# Substitutions in a minibinder against a Blastocystis HIT domain-containing protein

The binder covers a surface made mostly of loops on a HIT domain-containing protein from Blastocystis sp. subtype 1. A short helix and nearby loops form a hydrophobic patch, bordered by charged side chains and a polar, histidine-rich region. All structures and binding effects described here come from computation, not from experiment.

Target sequence: MMHPGCAVRAMATGESTLFEKIANKSIPSKLLFEDDVCCAFYDVHPCAPVHFLVVPKKCENLTQLRYMRDDQEALVGHLMHVASKLAIREGLGDGYRIVVNDGKDALQSVFHLHIHVIGGKKCGWPPI

Starting binder, 94 residues: SAERREVRRMIQALQDVIRLLRERRAQLREELAEASDGRQEIRDRIADIQAIIREFQAILRELQDGRITRAEREAARRRKDAGMPQALRLLMGQ

In silico complex, binder last:
Amino acid sequence: MMHPGCAVRAMATGESTLFEKIANKSIPSKLLFEDDVCCAFYDVHPCAPVHFLVVPKKCENLTQLRYMRDDQEALVGHLMHVASKLAIREGLGDGYRIVVNDGKDALQSVFHLHIHVIGGKKCGWPPI
Amino acid sequence: SAERREVRRMIQALQDVIRLLRERRAQLREELAEASDGRQEIRDRIADIQAIIREFQAILRELQDGRITRAEREAARRRKDAGMPQALRLLMGQ
Repeated sequence: MMHPGCAVRAMATGESTLFEKIANKSIPSKLLFEDDVCCAFYDVHPCAPVHFLVVPKKCENLTQLRYMRDDQEALVGHLMHVASKLAIREGLGDGYRIVVNDGKDALQSVFHLHIHVIGGKKCGWPPI
Repeated sequence: SAERREVRRMIQALQDVIRLLRERRAQLREELAEASDGRQEIRDRIADIQAIIREFQAILRELQDGRITRAEREAARRRKDAGMPQALRLLMGQ
């Protein structure tokens, strides 16, 4: 008799992240932007009139900002550039805030790097 | 055929979302074990995940039935599409 519970769990958790599935369209979502390496889509829990995410299409172990490798610096710089261009396109010329959450105290729930772009209203200070 | 490809895509999407929901549930169970505050909210999210998993598993079983009709396939697609927004909300921190 087989013992599937002991081994199957580890293999099942090696699969694509939610954002990889959105990026490759196997989970349907409306994309604001897409290029060869990244995509953007609205957050399902918006905290402002405009709230979208910019993500790399492939996670490649970039589950948190702290794990960025030296060879991913150009990618992350590109994500920030895309975020800034999309912010203007979305009408945020008067200002926006960019947030990257890393870890438990930042309330990170999807372990695939994502850049929040938040705007469409006057932001508060301090940030929390 | 186009119909068979659509069914395969629906099956794959349901399998992917069920896997992701199970992973999220495990994450929330770990959070629950360490929580001193907000425990009922975490339990409610876990229950919501379980309900969506059951619904998506039922849809999956219907789609994998070799005798499914075109009308039943369309109904399954509508049920999947109706449940997907809540699944995504639960996966993205709610």

In the starting model, helix 1 of the binder lies against target E15, S16, L18, K21 and I27 and forms a salt bridge to target K104. The end of helix 3 and the tail that follows it cover target L18, F19, V44 and H45. All substitutions are in the binder, and each variant is made from, and compared with, the best design so far.

## 1. L91Q

Binder L91, at the end of helix 3, rests against target L18. The L91Q variant is predicted to be severely impaired in binding, so the starting design stays. No reliable bound arrangement emerges. Glutamine is close to leucine in size, but its polar amide is probably costly to bury against a hydrocarbon side chain.

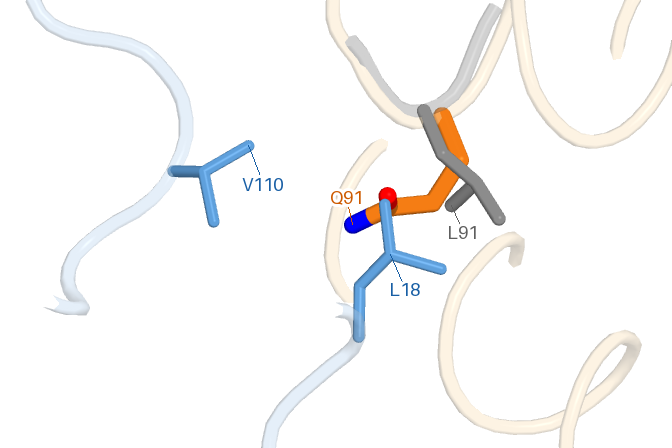
L91Q laid onto the earlier design's pose, with the old side chain in gray, the new one in orange and target L18 and V110 in blue. Dashes in these pictures mark polar contacts in a single prediction; the discussion ignores those that don't recur across predictions.

## 2. A13I

Binder A13, in helix 1, only grazes target S26. The predicted effect of A13I on affinity is beneficial, and the variant becomes the best design so far. Isoleucine reaches target P28, and the gain likely comes from covering a nonpolar proline ring that lies beyond the reach of alanine.

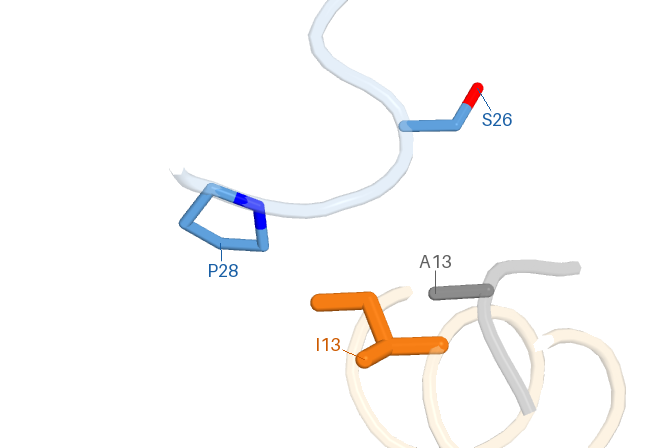
A13I with target S26 and P28.

## 3. D37E

Binder D37 sits in a loop and has no lasting contact with the target. When D37E is introduced, computed binding is essentially unchanged, and the substitution is not kept. Glutamate finds no partner either, as might be expected for a longer side chain of the same charge away from the interface.

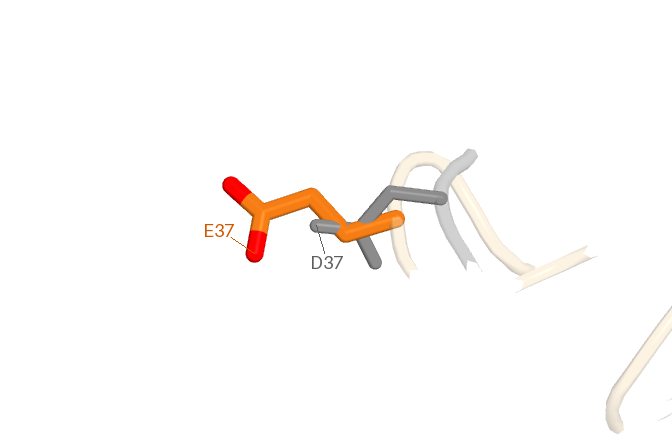
D37E, with no target residue close enough to draw.

## 4. R24T

Binder R24, in helix 1, brushes target S109. After R24T, the binder is expected to hold the target more loosely, so arginine stays. Threonine makes no steady contact, although the backbone of binder M92 gains a hydrogen bond to target S109. The contacts explain little here; a β-branched threonine may simply support the helix less well.

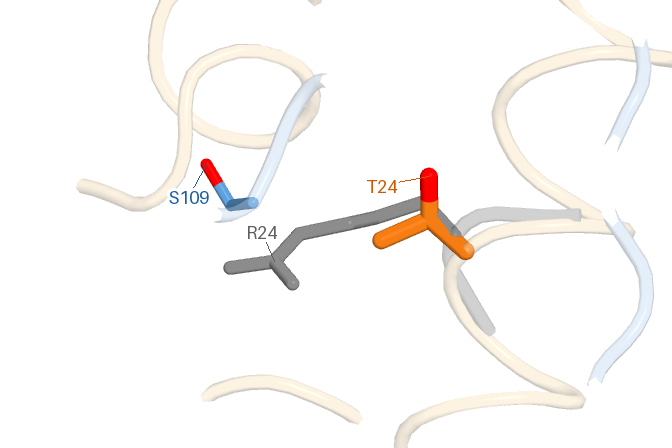
R24T with target S109.

## 5. E30L+R89T+L91V+G93H

In the binder, E30 of helix 1 has no steady partner, while R89 of helix 3 lightly touches target V44 and H45. Binder L91 meets target L18, and the backbone of tail residue G93 hydrogen-bonds to target S109. The prediction flags a large affinity loss, and the variant is dropped. It cannot be placed with confidence. Shortening the side chain at 91 or crowding the tail could contribute, but no single cause is isolated.

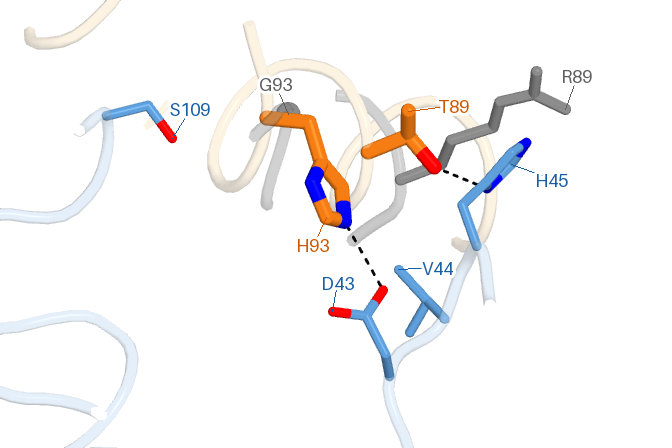
G93H and R89T with target D43, V44, H45 and S109.

## 6. L20Y

Binder L20, in helix 1, lies against target L18. Introducing L20Y sharply lowers predicted affinity, and it is not kept. Tyrosine contacts target T17, L18 and K21 and hydrogen-bonds to the backbone of target S16 and T17. However, binder I13 and D16 lose their packing against target P28 and K21, and binder R19 loses its hydrogen bond to target S16. Satisfying the hydroxyl may pull helix 1 out of its earlier position.

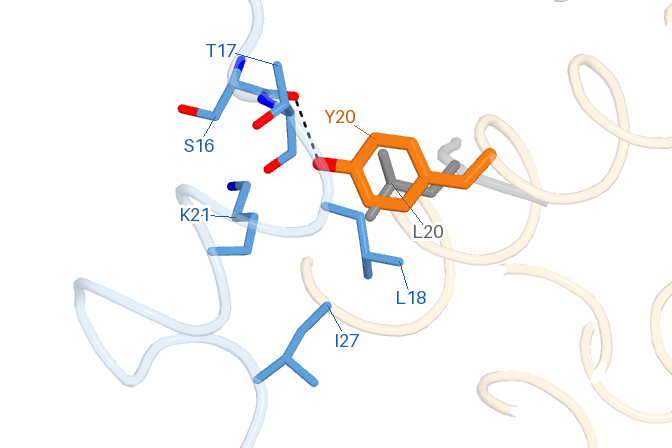
L20Y with target S16, T17, L18, K21 and I27.

## 7. V17E+R19K+L88I+M92R

In helix 1, binder V17 contacts target I27, and binder R19 hydrogen-bonds to the target S16 backbone. Binder L88, in helix 3, skims target L18, I27 and V44, while tail residue M92 nestles among target L18, F19, D43 and V44. Modelled binding is greatly impaired, and the set is discarded. The complex has no dependable geometry. Placing charges against hydrophobic surface at 17 and 92 is a plausible, unisolated cause.

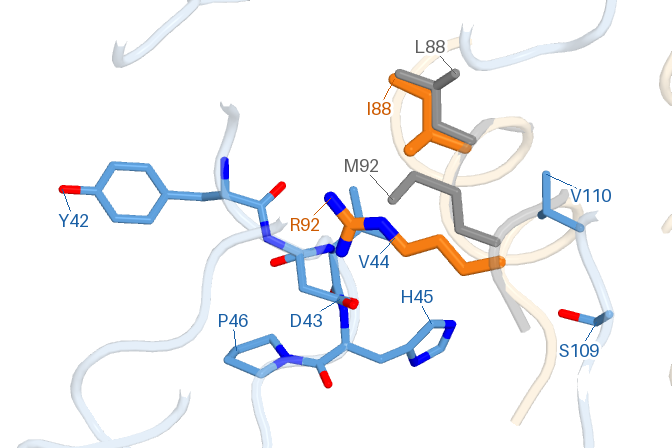
M92R and L88I laid onto the earlier design's pose, with target residues including D43, V44, H45 and V110.

## 8. G93P

Binder G93 hydrogen-bonds through its backbone to target S109. No appreciable effect on affinity is expected from G93P, and glycine stays. Proline loses that bond but packs against target F19, L53, V110 and H114, while binder M92 shifts from target D43 to F41. The added nonpolar contact may roughly repay the lost bond.

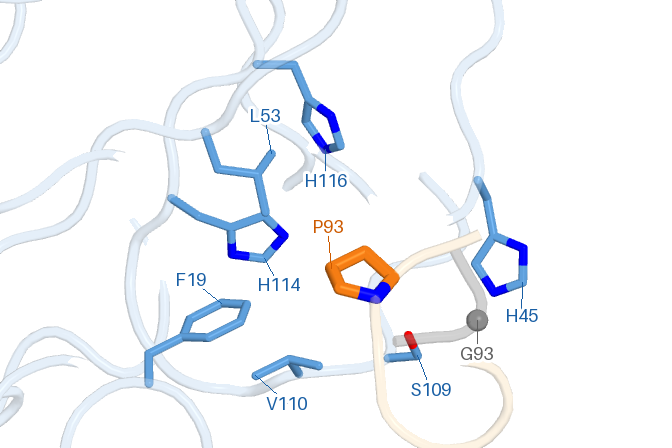
G93P with target residues including F19, L53, S109, V110 and H114.

## 9. M92L

Binder M92 fits against target L18, F19, D43 and V44. When M92L is introduced, predicted binding weakens, so methionine is retained. Leucine keeps the three hydrophobic partners and gains a backbone hydrogen bond to target S109, but loses target D43. The longer, unbranched methionine probably follows the shape of this patch more closely.

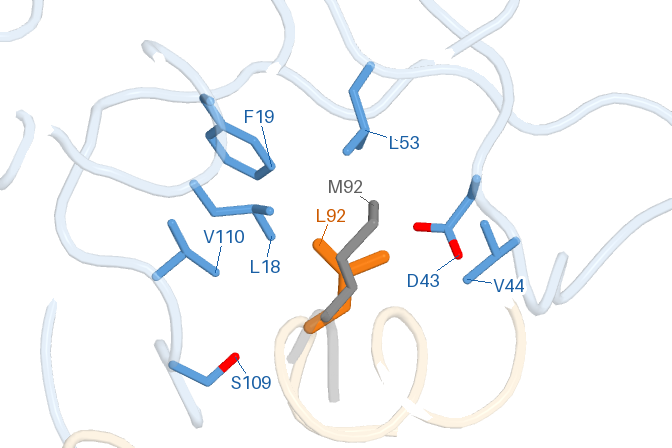
M92L with target residues including L18, F19, D43, V44 and S109.

## 10. D16G+L20A+R24H+E30D

All four positions lie in binder helix 1: D16 forms a salt bridge with target K21, L20 meets target L18, R24 grazes target S109, and E30 has no steady partner. After these substitutions, the binder is predicted to hold on far more loosely, and none is kept. No binding mode can be assigned confidently. Removing a charge pair and trimming a hydrophobic contact may both matter, and glycine tends to destabilize helices.

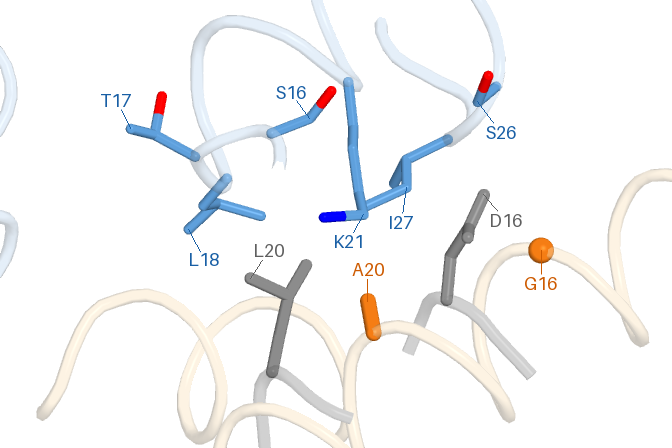
L20A and D16G with target residues including L18, K21 and I27.

## 11. R19Y

Binder R19 hydrogen-bonds to the target S16 backbone but lies near the like charge of target K21. Introducing R19Y lowers computed affinity, and arginine remains. Tyrosine hydrogen-bonds to target T13 and leans on target E15, while binder L20 gains contact with target K21. These additions apparently do not replace the backbone bond, or a positive charge near the target's acidic E15.

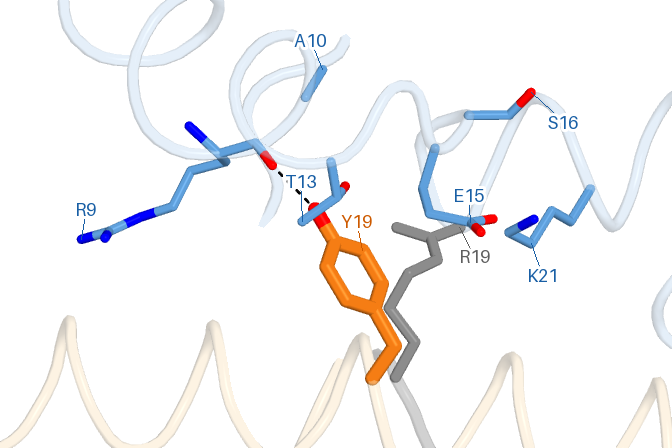
R19Y with target residues including T13, E15, S16 and K21.

## 12. D16W+E23R+E30D+L91F

Binder D16 pairs with target K21, and binder E23, also in helix 1, sits near the similarly charged target E15. Binder E30 has no stable contact, and binder L91 touches target L18. This combination is flagged for a large predicted affinity loss and is set aside. Its placement on the target is uncertain. The aromatic groups may be too bulky for their sites, and tryptophan cannot keep the salt bridge.

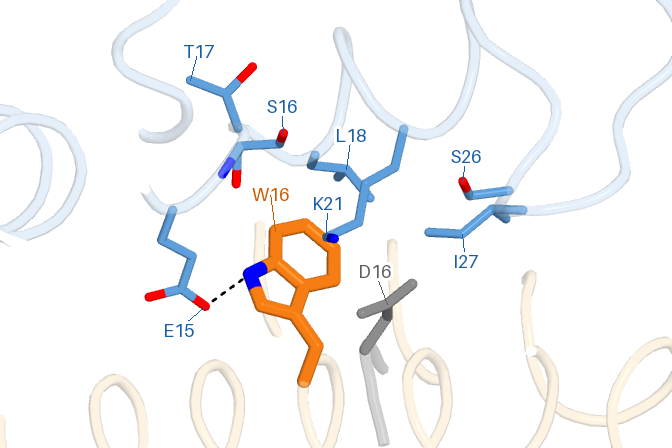
D16W with target residues including L18, K21, S26 and I27.

## 13. D16V+L91S+M92K+G93L

Binder D16 pairs with target K21, binder L91 and M92 cover the patch around target L18, and binder G93 bonds to target S109. The variant's predicted binding is strongly impaired, and it is not carried forward. No convincing complex is obtained. Serine and lysine probably suit the hydrophobic patch poorly, although their effects cannot be separated from those at 16 and 93.

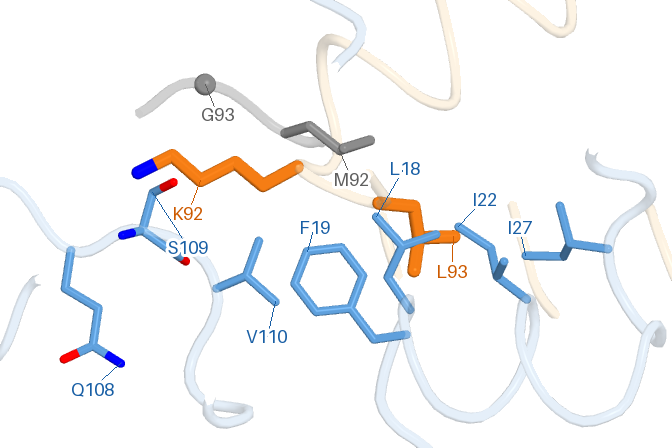
M92K and G93L laid onto the earlier design's pose, with target residues including L18, F19, S109 and V110.

## 14. Q94E

Q94, the binder's last residue, makes only glancing contact with target D43. The expected effect of Q94E on affinity is negligible, and it is not adopted. Yet glutamate hydrogen-bonds to target N101, S109, H114 and H116 and to the backbone of target S109 and V110. The cost of stripping water from a carboxylate may cancel what these bonds provide.

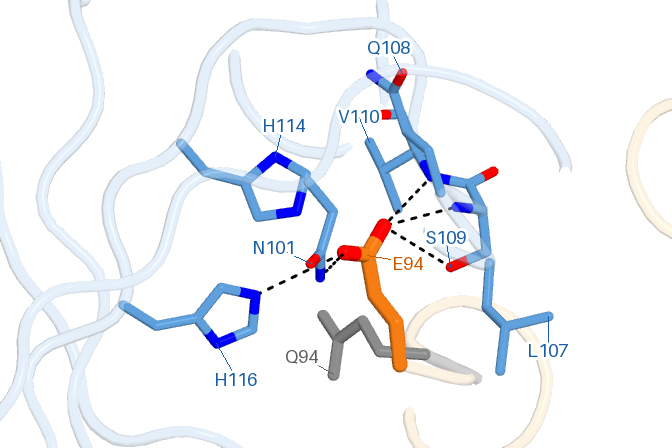
Q94E with target residues including N101, S109, V110, H114 and H116.

## 15. R19Q+L20I+M92V+Q94T

Binder R19 and L20 engage target S16 and L18, respectively. In the tail, M92 covers the hydrophobic patch and Q94 brushes target D43. When the four substitutions are introduced, modelled binding is greatly weakened, and the variant is dropped. Its contacts cannot be read reliably. Valine may be too short at 92, consistent with M92L, but the other changes could share the blame.

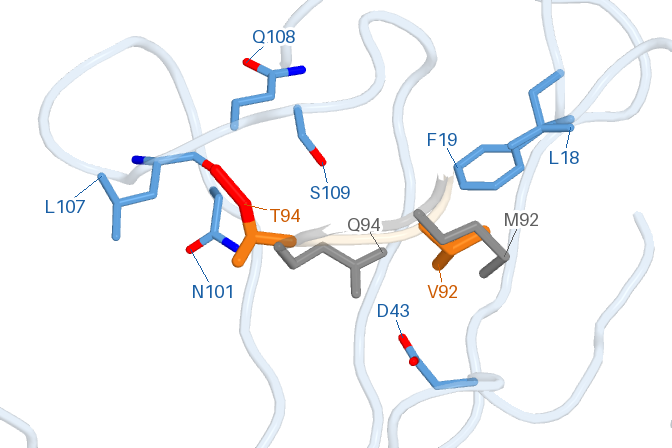
M92V and Q94T with target residues including L18, F19, D43 and S109.

## 16. L20F+K80L+Q86R+Q94P

Binder L20 rests on target L18, and binder Q94 grazes target D43. K80 and Q86, in binder helix 3, have no steady partners. After these substitutions, the binder is predicted to hold the target more tightly, and all four enter the best design so far.

Phenylalanine spreads across target S16, T17, L18 and K21, proline meets target L107, and binder M92 exchanges target D43 for F41. Binder L80 and R86 remain out of contact. The new packing at 20 and 94 is the likeliest source of the gain, though neither is tested alone. The contrast with L20Y suggests that this site accepts a ring more readily without a hydroxyl.

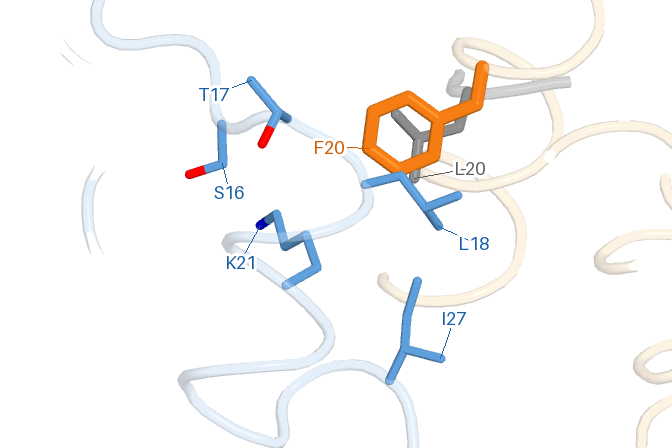
L20F with target S16, T17, L18, K21 and I27.

## 17. S36G

Binder S36 lies in a loop with no persistent target contact. The prediction marks S36G as about neutral for affinity, and serine stays. Glycine makes no contact either, and any added flexibility seems to matter little this far from the interface.

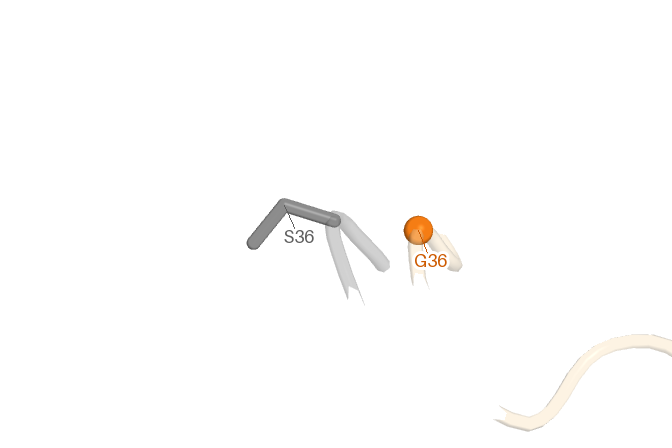
S36G, with no target residue near enough to show.

## 18. E74R

Binder E74, in helix 3, does not steadily engage the target. Introducing E74R leaves predicted affinity about the same, and it is not retained. Arginine also lacks a partner, which probably explains why the charge reversal is tolerated. Binder M92 loses contact with target F41 at no evident cost.

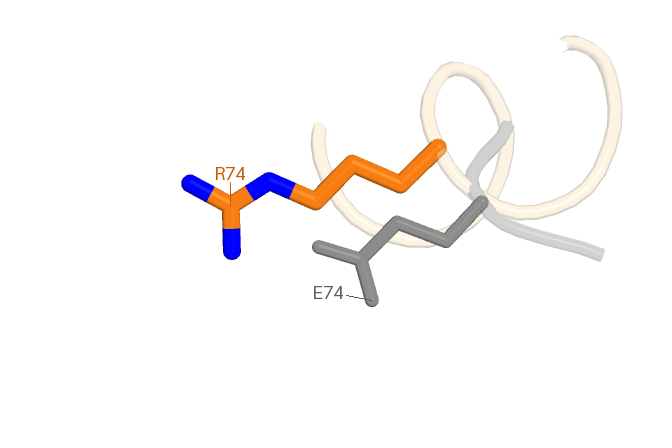
E74R, with no target residue within drawing distance.

## 19. R9K+R19K+F20I+E23D

In helix 1, binder R9 skims target K25, S26 and P28. Binder R19 now forms a salt bridge with target E15 as well as bonding to the target S16 backbone. Binder F20 covers target S16, T17, L18 and K21, and binder E23 pairs with the target's own R9. Predicted binding is heavily impaired, and the variant is rejected.

Lysine at 19 still touches target E15 but loses both polar interactions, isoleucine reaches only target L18 and K21, and binder K9 and D23 have no steady partners. Binder Q27 also loses a hydrogen bond to the target S109 backbone. Together, these losses probably outweigh new contacts from binder M84 to target I27 and from binder P94 to target H114.

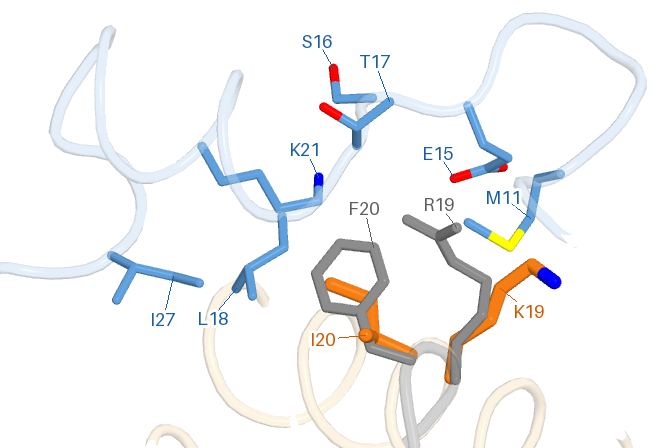
F20I and R19K with target residues including E15, S16, T17, L18 and K21.

## The final design

The best design overall is variant 16, which carries A13I+L20F+K80L+Q86R+Q94P and is predicted to bind better than the starting design, with a confidently modelled interface.

Final sequence: SAERREVRRMIQILQDVIRFLRERRAQLREELAEASDGRQEIRDRIADIQAIIREFQAILRELQDGRITRAEREAARRRLDAGMPRALRLLMGP

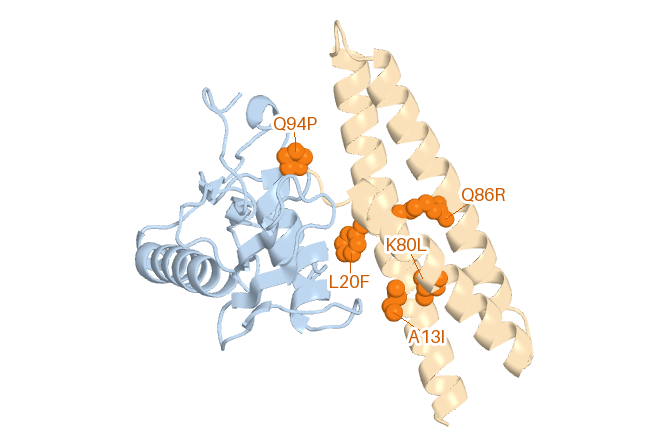
The whole final complex, with the target in pale blue, the binder in pale orange and side chains that differ from the start as orange spheres.

## What the target wants from a binder

The predictions favor nonpolar cover over target L18, F19 and V44, supplied by leucine at binder position 91 and the long, flexible methionine at 92. In helix 1, they favor isoleucine at 13 to reach target P28. Phenylalanine at 20 and proline at 94 extend the packing, although they are supported only as part of a combined change.

Around this core, the predictions favor arginine at 19, which engages target E15 and the S16 backbone, and arginine over threonine at 24. Binder D16, E23 and E34 form salt bridges with target K21, R9 and K104, respectively, but none is tested alone. Position 93 accepts glycine or proline, and the changes tried at 36, 37 and 74 make little difference.

The predictions argue against glutamine at 91, leucine at 92 and tyrosine at 19 or 20. Less directly, the combined variants argue against a charge at 92 and against giving up the acid at 16. Extra hydrogen bonds alone bring no predicted gain in these variants, so they are best not added at the expense of close hydrophobic fit.